Q: The target is a MIP18 family-like domain-containing protein from Bacilli: MRVVTEEQVRTVLMDVLDPEIQIDIVNLGMVYGIDIQDGGKRVKVTVTLTTMGCPLFDDIKEQIIEKVSELEGVEEVDVELTFDPPWDKEMMSEEAKLVFKYLF

The starting binder is a nanobody: EVQLVESGGGLVQPGGSLRLSCAASGFIDSILLMGWFRQAPGQEREFVALILTDGGGTDYSDSAKGRFTISRDNAKNTVYLQMNSLKPEDTGVYFCAATAKRYVGGRKRIGFYWGQGTQVTVSS

Predicted complex (target, then binder):
């Protein structure tokens, strides 16, 4: 019996894009937590936003649910939004920081 | 997709020079910047140099300034890193990197692409 892993979840989250920036939420440092529950049947993903814009969260949430639900054994996906701690640009990967510095 | 292939690494004495090359293929028209990172054993990958493909300029890490020069041959879609005055601390695997923009399923995406790396060893 295989149970979905945090690494597998994080990998599919690299296909989830911030709609304004068009960089995945993992490279943006927006994924604060991944919690595997009920023997892998339930996954809770805790995320933040790079801005306090609530309308963008629905798009990101829908992408997360879509991608994580494709993983074997996952039956339910919960997405939690938090701003604690507030997002900071230093949370980004080094390659994402370079994009931010030179292209935005 | 974008594929990156590095070449030009090798063994060189302190004070010597090497020229690294990175050839890009695939969706190269969407590349926004290219650059070099390096990684020594037991250390995190660190930025070395970058060049913007729109002519917006170059940038270097503090350790590379004055010794390394990044350049680009648009006709060949190749980026070069000229490394002069090499020191033992420059030893590591040098990775070419690119950032590209493309549309996937009607959604714009910023992608990060890496080569497989080329070894540079600075030793007497």
């Amino acid at each position: 019996m295989r149970v979905v892993t945090e690494e597998q979840v994080r990998t599919v989250l690299m296909d989830v894009l911030d709609p304004e920036i068009q960089i995945d939420i993992v490279n943006l440092g927006m994924v604060y937590g991944i919690d595997i529950q009920d023997g892998g049947k339930r996954v809770k993903v805790t995320v933040t936003l790079t801005t306090m814009g609530c309308p963008l969260f629905d798009d990101i949430k829908e992408q997360i649910i879509e991608k994580v639900s494709e993983l074997e054994g996952v039956e339910e996906v919960d997405v939690e939004l938090t701003f604690d701690p507030p997002w900071d640009k230093e949370m980004m990967s080094e390659e994402a920081k370079l994009v931010f510095k030179y292209l935005f | 997709e974008v594929q990156l292939v590095e070449s030009g690494g090798g063994l060189v004495q302190p004070g010597g020079s090497l020229r690294l090359s990175c050839a890009a293929s695939g969706f190269i028209d969407s590349i926004l910047l290219m650059g070099w990172f390096r990684q020594a054993p037991g250390q995190e990958r660190e930025f070395v140099a970058l060049i913007l493909t729109d002519g917006g300029g170059t940038d270097y890490s503090d350790s590379a300034k004055g010794r390394f020069t990044i350049s680009r041959d648009n006709a060949k879609n190749t980026v070069y890193l000229q490394m002069n005055s090499l020191k033992p601390e420059d030893t590591g695997v040098y990775f070419c990197a690119a950032t590209a923009k493309r549309y996937v399923g009607g959604r714009k995406r910023i992608g990060f692409y890496w080569g497989q790396g080329t070894q540079v060893t600075v030793s007497s």

Where do they meet?

A: The complexes are models, so every contact and binding outcome is a prediction, not a measurement. Numbering runs sequentially along each chain, without an antibody scheme. The binder's CDR1, CDR2 and framework cover a helical patch around target Leu98, Tyr102 and Leu103. CDR3 reaches from target Glu95 and Val99 to the loop holding Leu17, Gln22 and Ile23. The best design so far is the reference for each step.

Q: What does mutating binder phenylalanine 112 to leucine do?

A: This CDR3 ring sits among target Ile23, Asn27, Glu95, Ala96 and Val99. The mutation is predicted to be deleterious. No reliable pose emerges, but leucine may fill the space less completely.

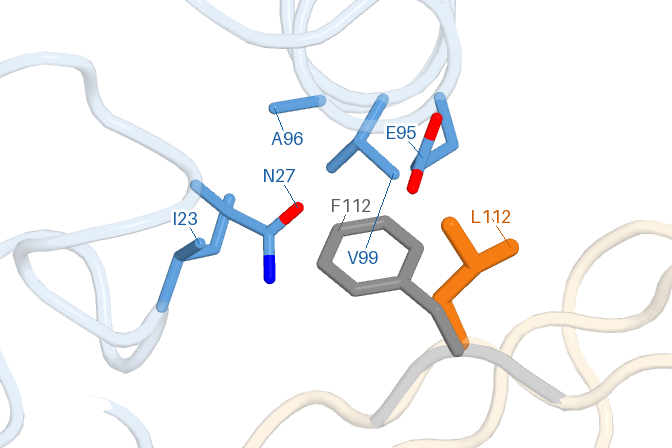
Phenylalanine 112 to leucine is overlaid on the reference pose, with the old side chain gray, the new one orange and target residues, including Ile23 and Val99, blue. Each close-up shows one of several predicted models, with close polar atoms joined by dashes; a bond that most other predictions lack is treated as absent in the text.

Q: And phenylalanine 112 to threonine?

A: The same contacts are at stake, and predicted affinity is lower. The binder's placement is uncertain; a small polar residue probably cannot replace the ring's broad surface.

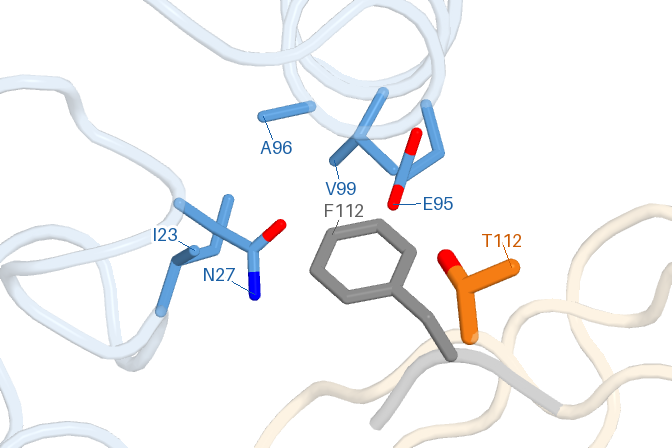
Phenylalanine 112 to threonine is overlaid on the reference pose near target Ile23 and Ala96.

Q: What about aspartate 59 to tyrosine with phenylalanine 112 to tyrosine?

A: Binder Asp59, in CDR2, forms a salt bridge with target Lys101 and both touches and hydrogen-bonds to target Tyr102. The pair comes out behind in the prediction, without a dependable pose. Either the lost charge or the added hydroxyl at 112 could be responsible.

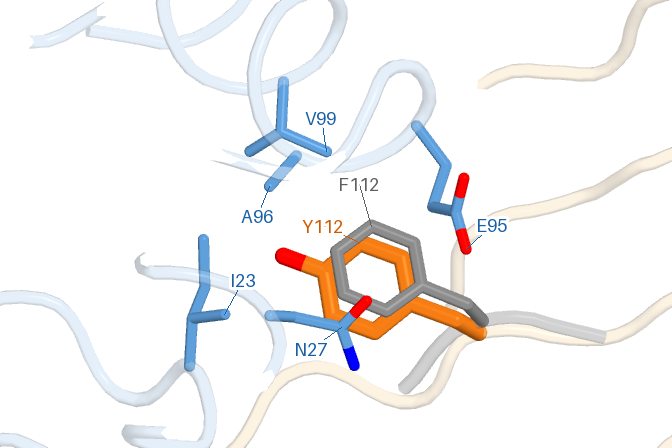
Phenylalanine 112 to tyrosine is overlaid on the reference pose near target Asn27 and Glu95.

Q: How do leucine 50 to alanine and isoleucine 110 to asparagine fare?

A: Leu50 in CDR2 rests against target Leu98 and Tyr102. Ile110 in CDR3 touches target Gln22, Ile23 and Val99, and shares a backbone hydrogen bond with Gln22. Predicted affinity is lower. The new contacts are unclear, though both mutations remove nonpolar surface that likely matters.

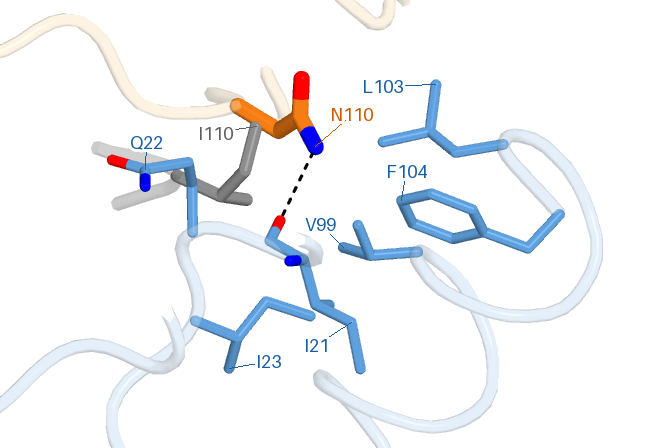
Isoleucine 110 to asparagine appears beside target Gln22, Ile23 and Val99.

Q: And isoleucine 110 to threonine alone?

A: Changing that same loop contact is predicted to be deleterious, and the pose is unresolved. Threonine keeps the branched shape, which suggests that size and hydrophobicity count here.

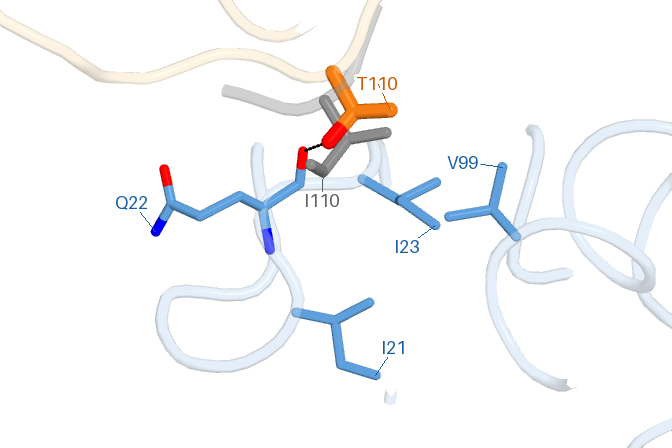
Isoleucine 110 to threonine is shown with target Gln22, Ile23 and Val99.

Q: What happens with threonine 99 to isoleucine?

A: Binder Thr99, in CDR3, touches target Val99. This variant comes out far ahead in the prediction and becomes the reference. Ile99 keeps that contact and reaches target Leu103. Trading a hydroxyl for a larger hydrocarbon group probably suits these nonpolar neighbors.

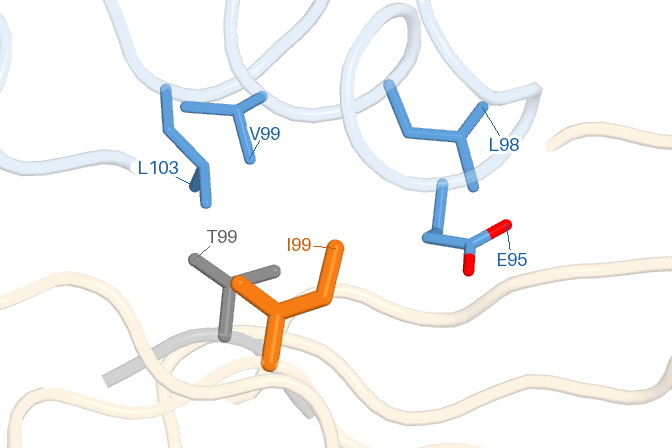
Threonine 99 to isoleucine faces target Glu95, Leu98, Val99 and Leu103.

Q: What about lysine 108 to arginine with arginine 109 to tyrosine?

A: In CDR3, Lys108 only grazes target Leu17 and Gln22. Arg109 forms salt bridges with target Asp15 and Asp24, hydrogen-bonds to the Met14 backbone and lies against Leu17. The step is predicted to be neutral, so the reference stays. Arg108 skims Gln22, Tyr109 contacts Leu17 and Gln22, and binder Ile110 regains contact with target Val99. Added packing may offset the lost polar bonds.

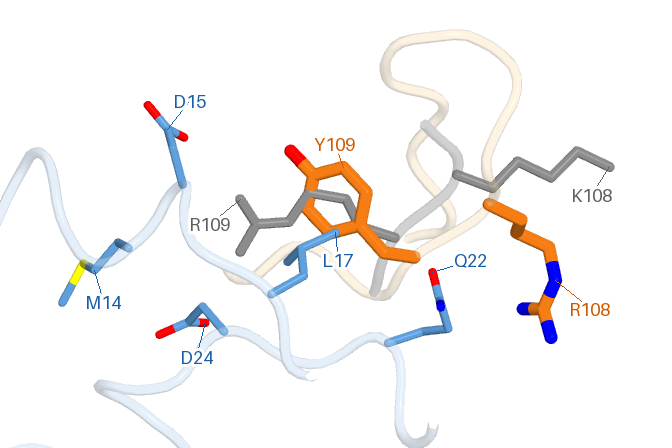
Arginine 109 to tyrosine and lysine 108 to arginine appear with target Asp15, Leu17 and Gln22.

Q: And arginine 107 to valine with isoleucine 110 to asparagine?

A: Arg107 in CDR3 hydrogen-bonds to target Gln63, while Ile110 lies along target Gln22 and Ile23. Predicted affinity is much lower, with no trustworthy pose. Valine's side chain cannot make that bond and asparagine is polar, so either may contribute.

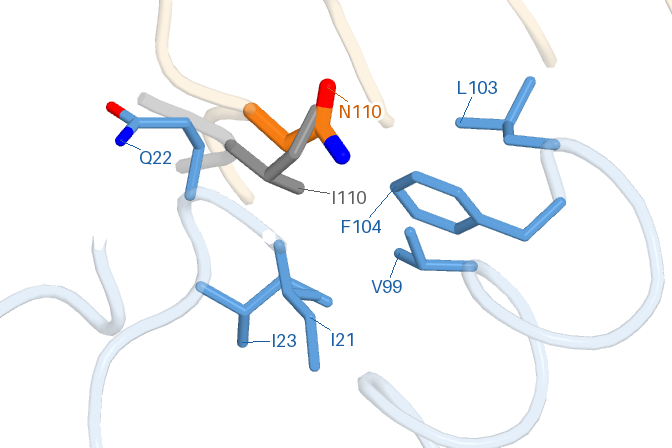
Isoleucine 110 to asparagine is drawn near target Gln22, Ile23 and Leu103.

Q: What does leucine 50 to phenylalanine do?

A: Leu50 still meets target Leu98 and Tyr102. The mutation is predicted to be strongly deleterious. The complex is poorly defined, but a rigid ring may fit badly where leucine sits.

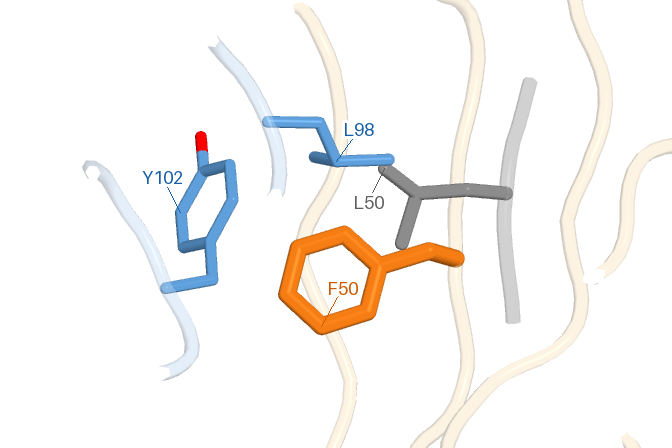
Leucine 50 to phenylalanine is shown against target Leu98 and Tyr102.

Q: And isoleucine 110 to methionine?

A: Ile110 holds target Gln22 and Ile23. The variant comes out far behind in the prediction. Met110 keeps the backbone bond and Ile23 contact, but trades packing against Gln22 for target Val99. Binder Leu33 gains target Leu103, while Leu50 loses target Leu98 and binder Asp59 loses its salt bridge. The longer, unbranched chain may shift how the binder sits.

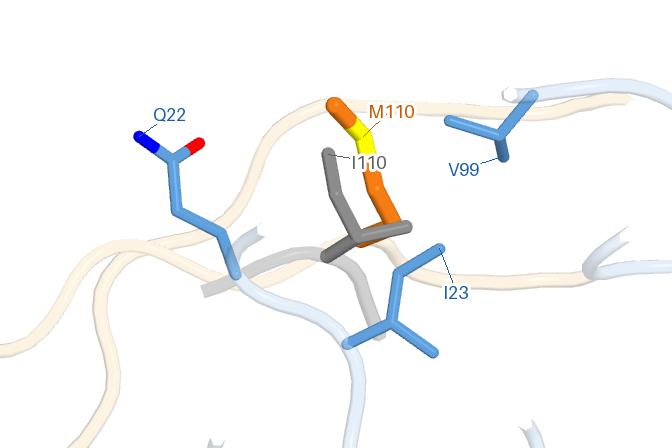
Isoleucine 110 to methionine appears with target Gln22, Ile23 and Val99.

Q: How about leucine 32 to lysine with leucine 33 to isoleucine?

A: In CDR1, Leu32 contacts target Leu103, and Leu33 just brushes target Tyr102. The pair is predicted to be beneficial and joins the reference. Both new residues touch Leu103, as does binder Lys101, although Ile99 loses that contact. Binder Leu52 gains target Tyr102, and Ile110 gains target Val99. The binder may settle better over the helix, but neither mutation can be credited alone.

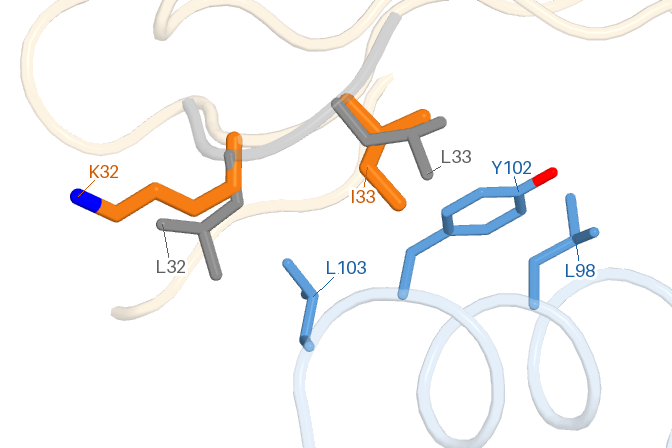
Leucine 33 to isoleucine and leucine 32 to lysine are shown with target Leu98, Tyr102 and Leu103.

Q: What about leucine 50 to histidine with phenylalanine 112 to tyrosine?

A: Leu50 meets target Leu98 and Tyr102, and Phe112 occupies its usual pocket. Predicted affinity is far lower. His50 keeps both neighbors and hydrogen-bonds to Tyr102, but binder Asp59 loses its own bond there. Tyr112 loses target Ile23 and Ala96, and framework contacts rearrange along the helix. The added polar groups plausibly disturb a close fit.

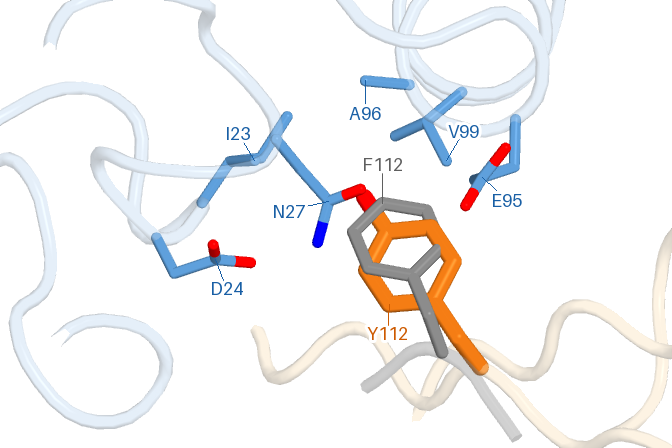
Phenylalanine 112 to tyrosine appears among target Ile23, Asn27, Glu95 and Ala96.

Q: And arginine 109 to leucine with phenylalanine 112 to methionine?

A: Arg109 engages target Met14, Asp15 and Leu17, while Phe112 spans loop and helix. This step comes out far behind in the prediction and yields no clear pose. Losing the charge, the ring or both could explain it.

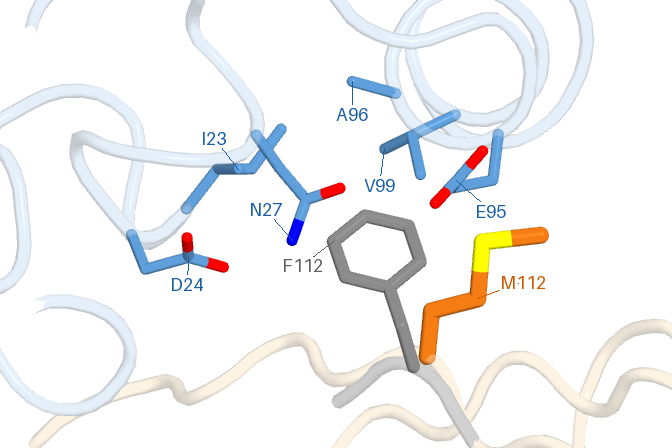
Phenylalanine 112 to methionine is overlaid on the reference pose near target Ile23 and Val99.

Q: What do lysine 101 to threonine and phenylalanine 112 to aspartate do?

A: Binder Lys101, in CDR3, leans on target Leu103, and Phe112's neighbors include target Glu95. The pair is predicted to be strongly deleterious. The geometry is uncertain, but burying a carboxylate near Glu95 is probably costly, and threonine may not reach Leu103.

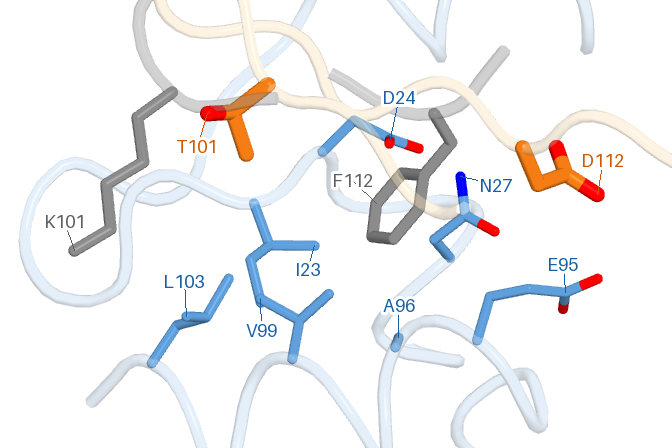
Phenylalanine 112 to aspartate and lysine 101 to threonine are drawn with target Asp24, Glu95 and Leu103.

Q: How about leucine 50 to phenylalanine with isoleucine 110 to tyrosine?

A: Leu50 contacts target Leu98 and Tyr102; Ile110 contacts target Ile23 and Val99. Predicted affinity is much lower. Both rings keep those partners, and Tyr110 adds packing against target Gln22, Leu103 and Phe104, while binder Lys101 loses Leu103. The contacts do not readily explain the drop, though Phe50 also fares badly alone.

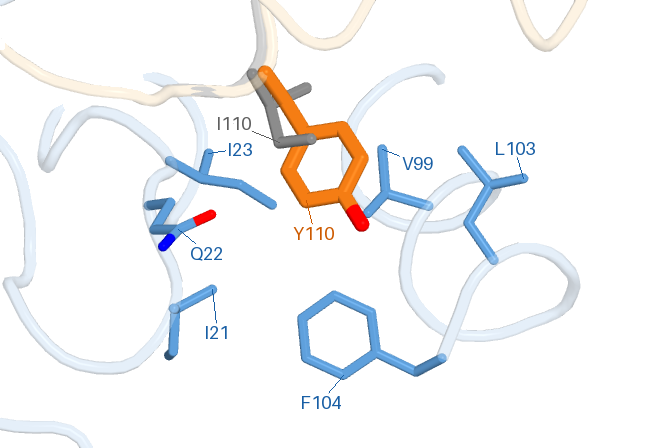
Isoleucine 110 to tyrosine is shown with target Gln22, Ile23, Leu103 and Phe104.

Q: And lysine 108 to leucine?

A: Lys108 makes only glancing contact with target Leu17 and Gln22. The mutation comes out behind in the prediction. Leu108 reaches target Phe104 and binder Lys101 hydrogen-bonds to the target Leu103 backbone, but Arg109 loses its bonds to target Met14 and Asp15. The new contact may pull CDR3 out of position.

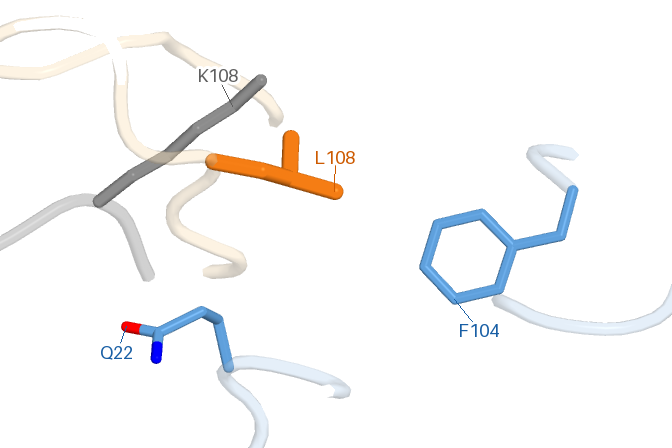
Lysine 108 to leucine appears beside target Gln22 and Phe104.

Q: What about methionine 34 to alanine with tyrosine 103 to isoleucine?

A: Neither binder residue, in CDR1 and CDR3 respectively, touches the target consistently. Predicted affinity is higher, and this becomes the reference. The replacements make no steady contact either, so contacts do not explain the gain. An indirect effect on loop shape is possible.

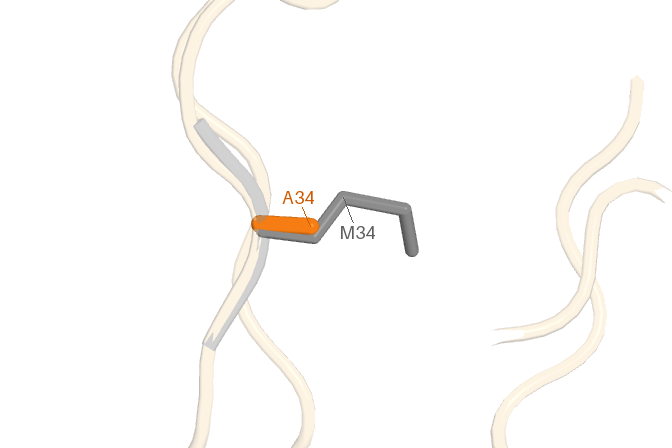
Methionine 34 to alanine is shown with no target residue close enough to draw.

Q: And arginine 107 to leucine with phenylalanine 112 to arginine?

A: Arg107 here pairs with target Asp59 and hydrogen-bonds to target Gln63, while Phe112 remains in its pocket. The step is predicted to be strongly deleterious, with no settled pose. It likely suffers from removing a paired charge, putting one in a largely nonpolar space, or both.

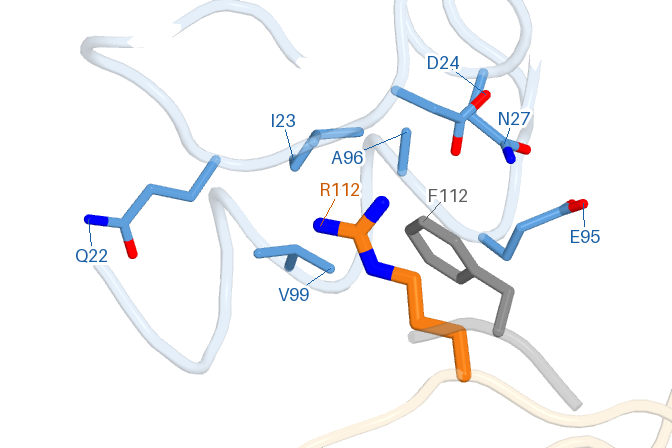
Phenylalanine 112 to arginine is overlaid on the reference pose near target Ile23, Glu95 and Val99.

Q: Which design leads overall?

A: The one combining threonine 99 to isoleucine, leucine 32 to lysine, leucine 33 to isoleucine, methionine 34 to alanine and tyrosine 103 to isoleucine. Its predicted affinity is far higher than the start's, and its interface is modeled with confidence.

Its sequence is: EVQLVESGGGLVQPGGSLRLSCAASGFIDSIKIAGWFRQAPGQEREFVALILTDGGGTDYSDSAKGRFTISRDNAKNTVYLQMNSLKPEDTGVYFCAAIAKRIVGGRKRIGFYWGQGTQVTVSS

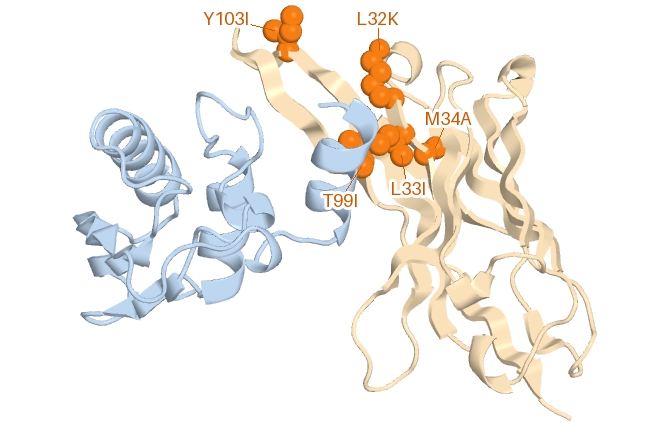
The whole final complex shows the target in pale blue and the binder in pale orange, with side chains that differ from the start as orange spheres.

Q: What does this target want from a binder?

A: The predictions favor closely fitted nonpolar side chains over target Ile23, Leu98, Val99, Tyr102 and Leu103. On the binder, that means phenylalanine at 112, isoleucine at 110, leucine at 50 and isoleucine at 99, the only mutation with a gain shown in isolation. Lys32 with Ile33, and Ala34 with Ile103, are favored as pairs.

Around this core, the leading model pairs binder Asp59 with target Lys101, Arg107 with target Asp59, and Arg109 with target Asp15 and Asp24, although Tyr109 is tolerated alongside Arg108. The predictions argue against leucine at 108 and against smaller, polar or charged replacements in the core. Hydrophobicity alone is not enough: phenylalanine at 50, methionine at 110 and leucine at 112 each lower predicted affinity, so shape appears to matter too.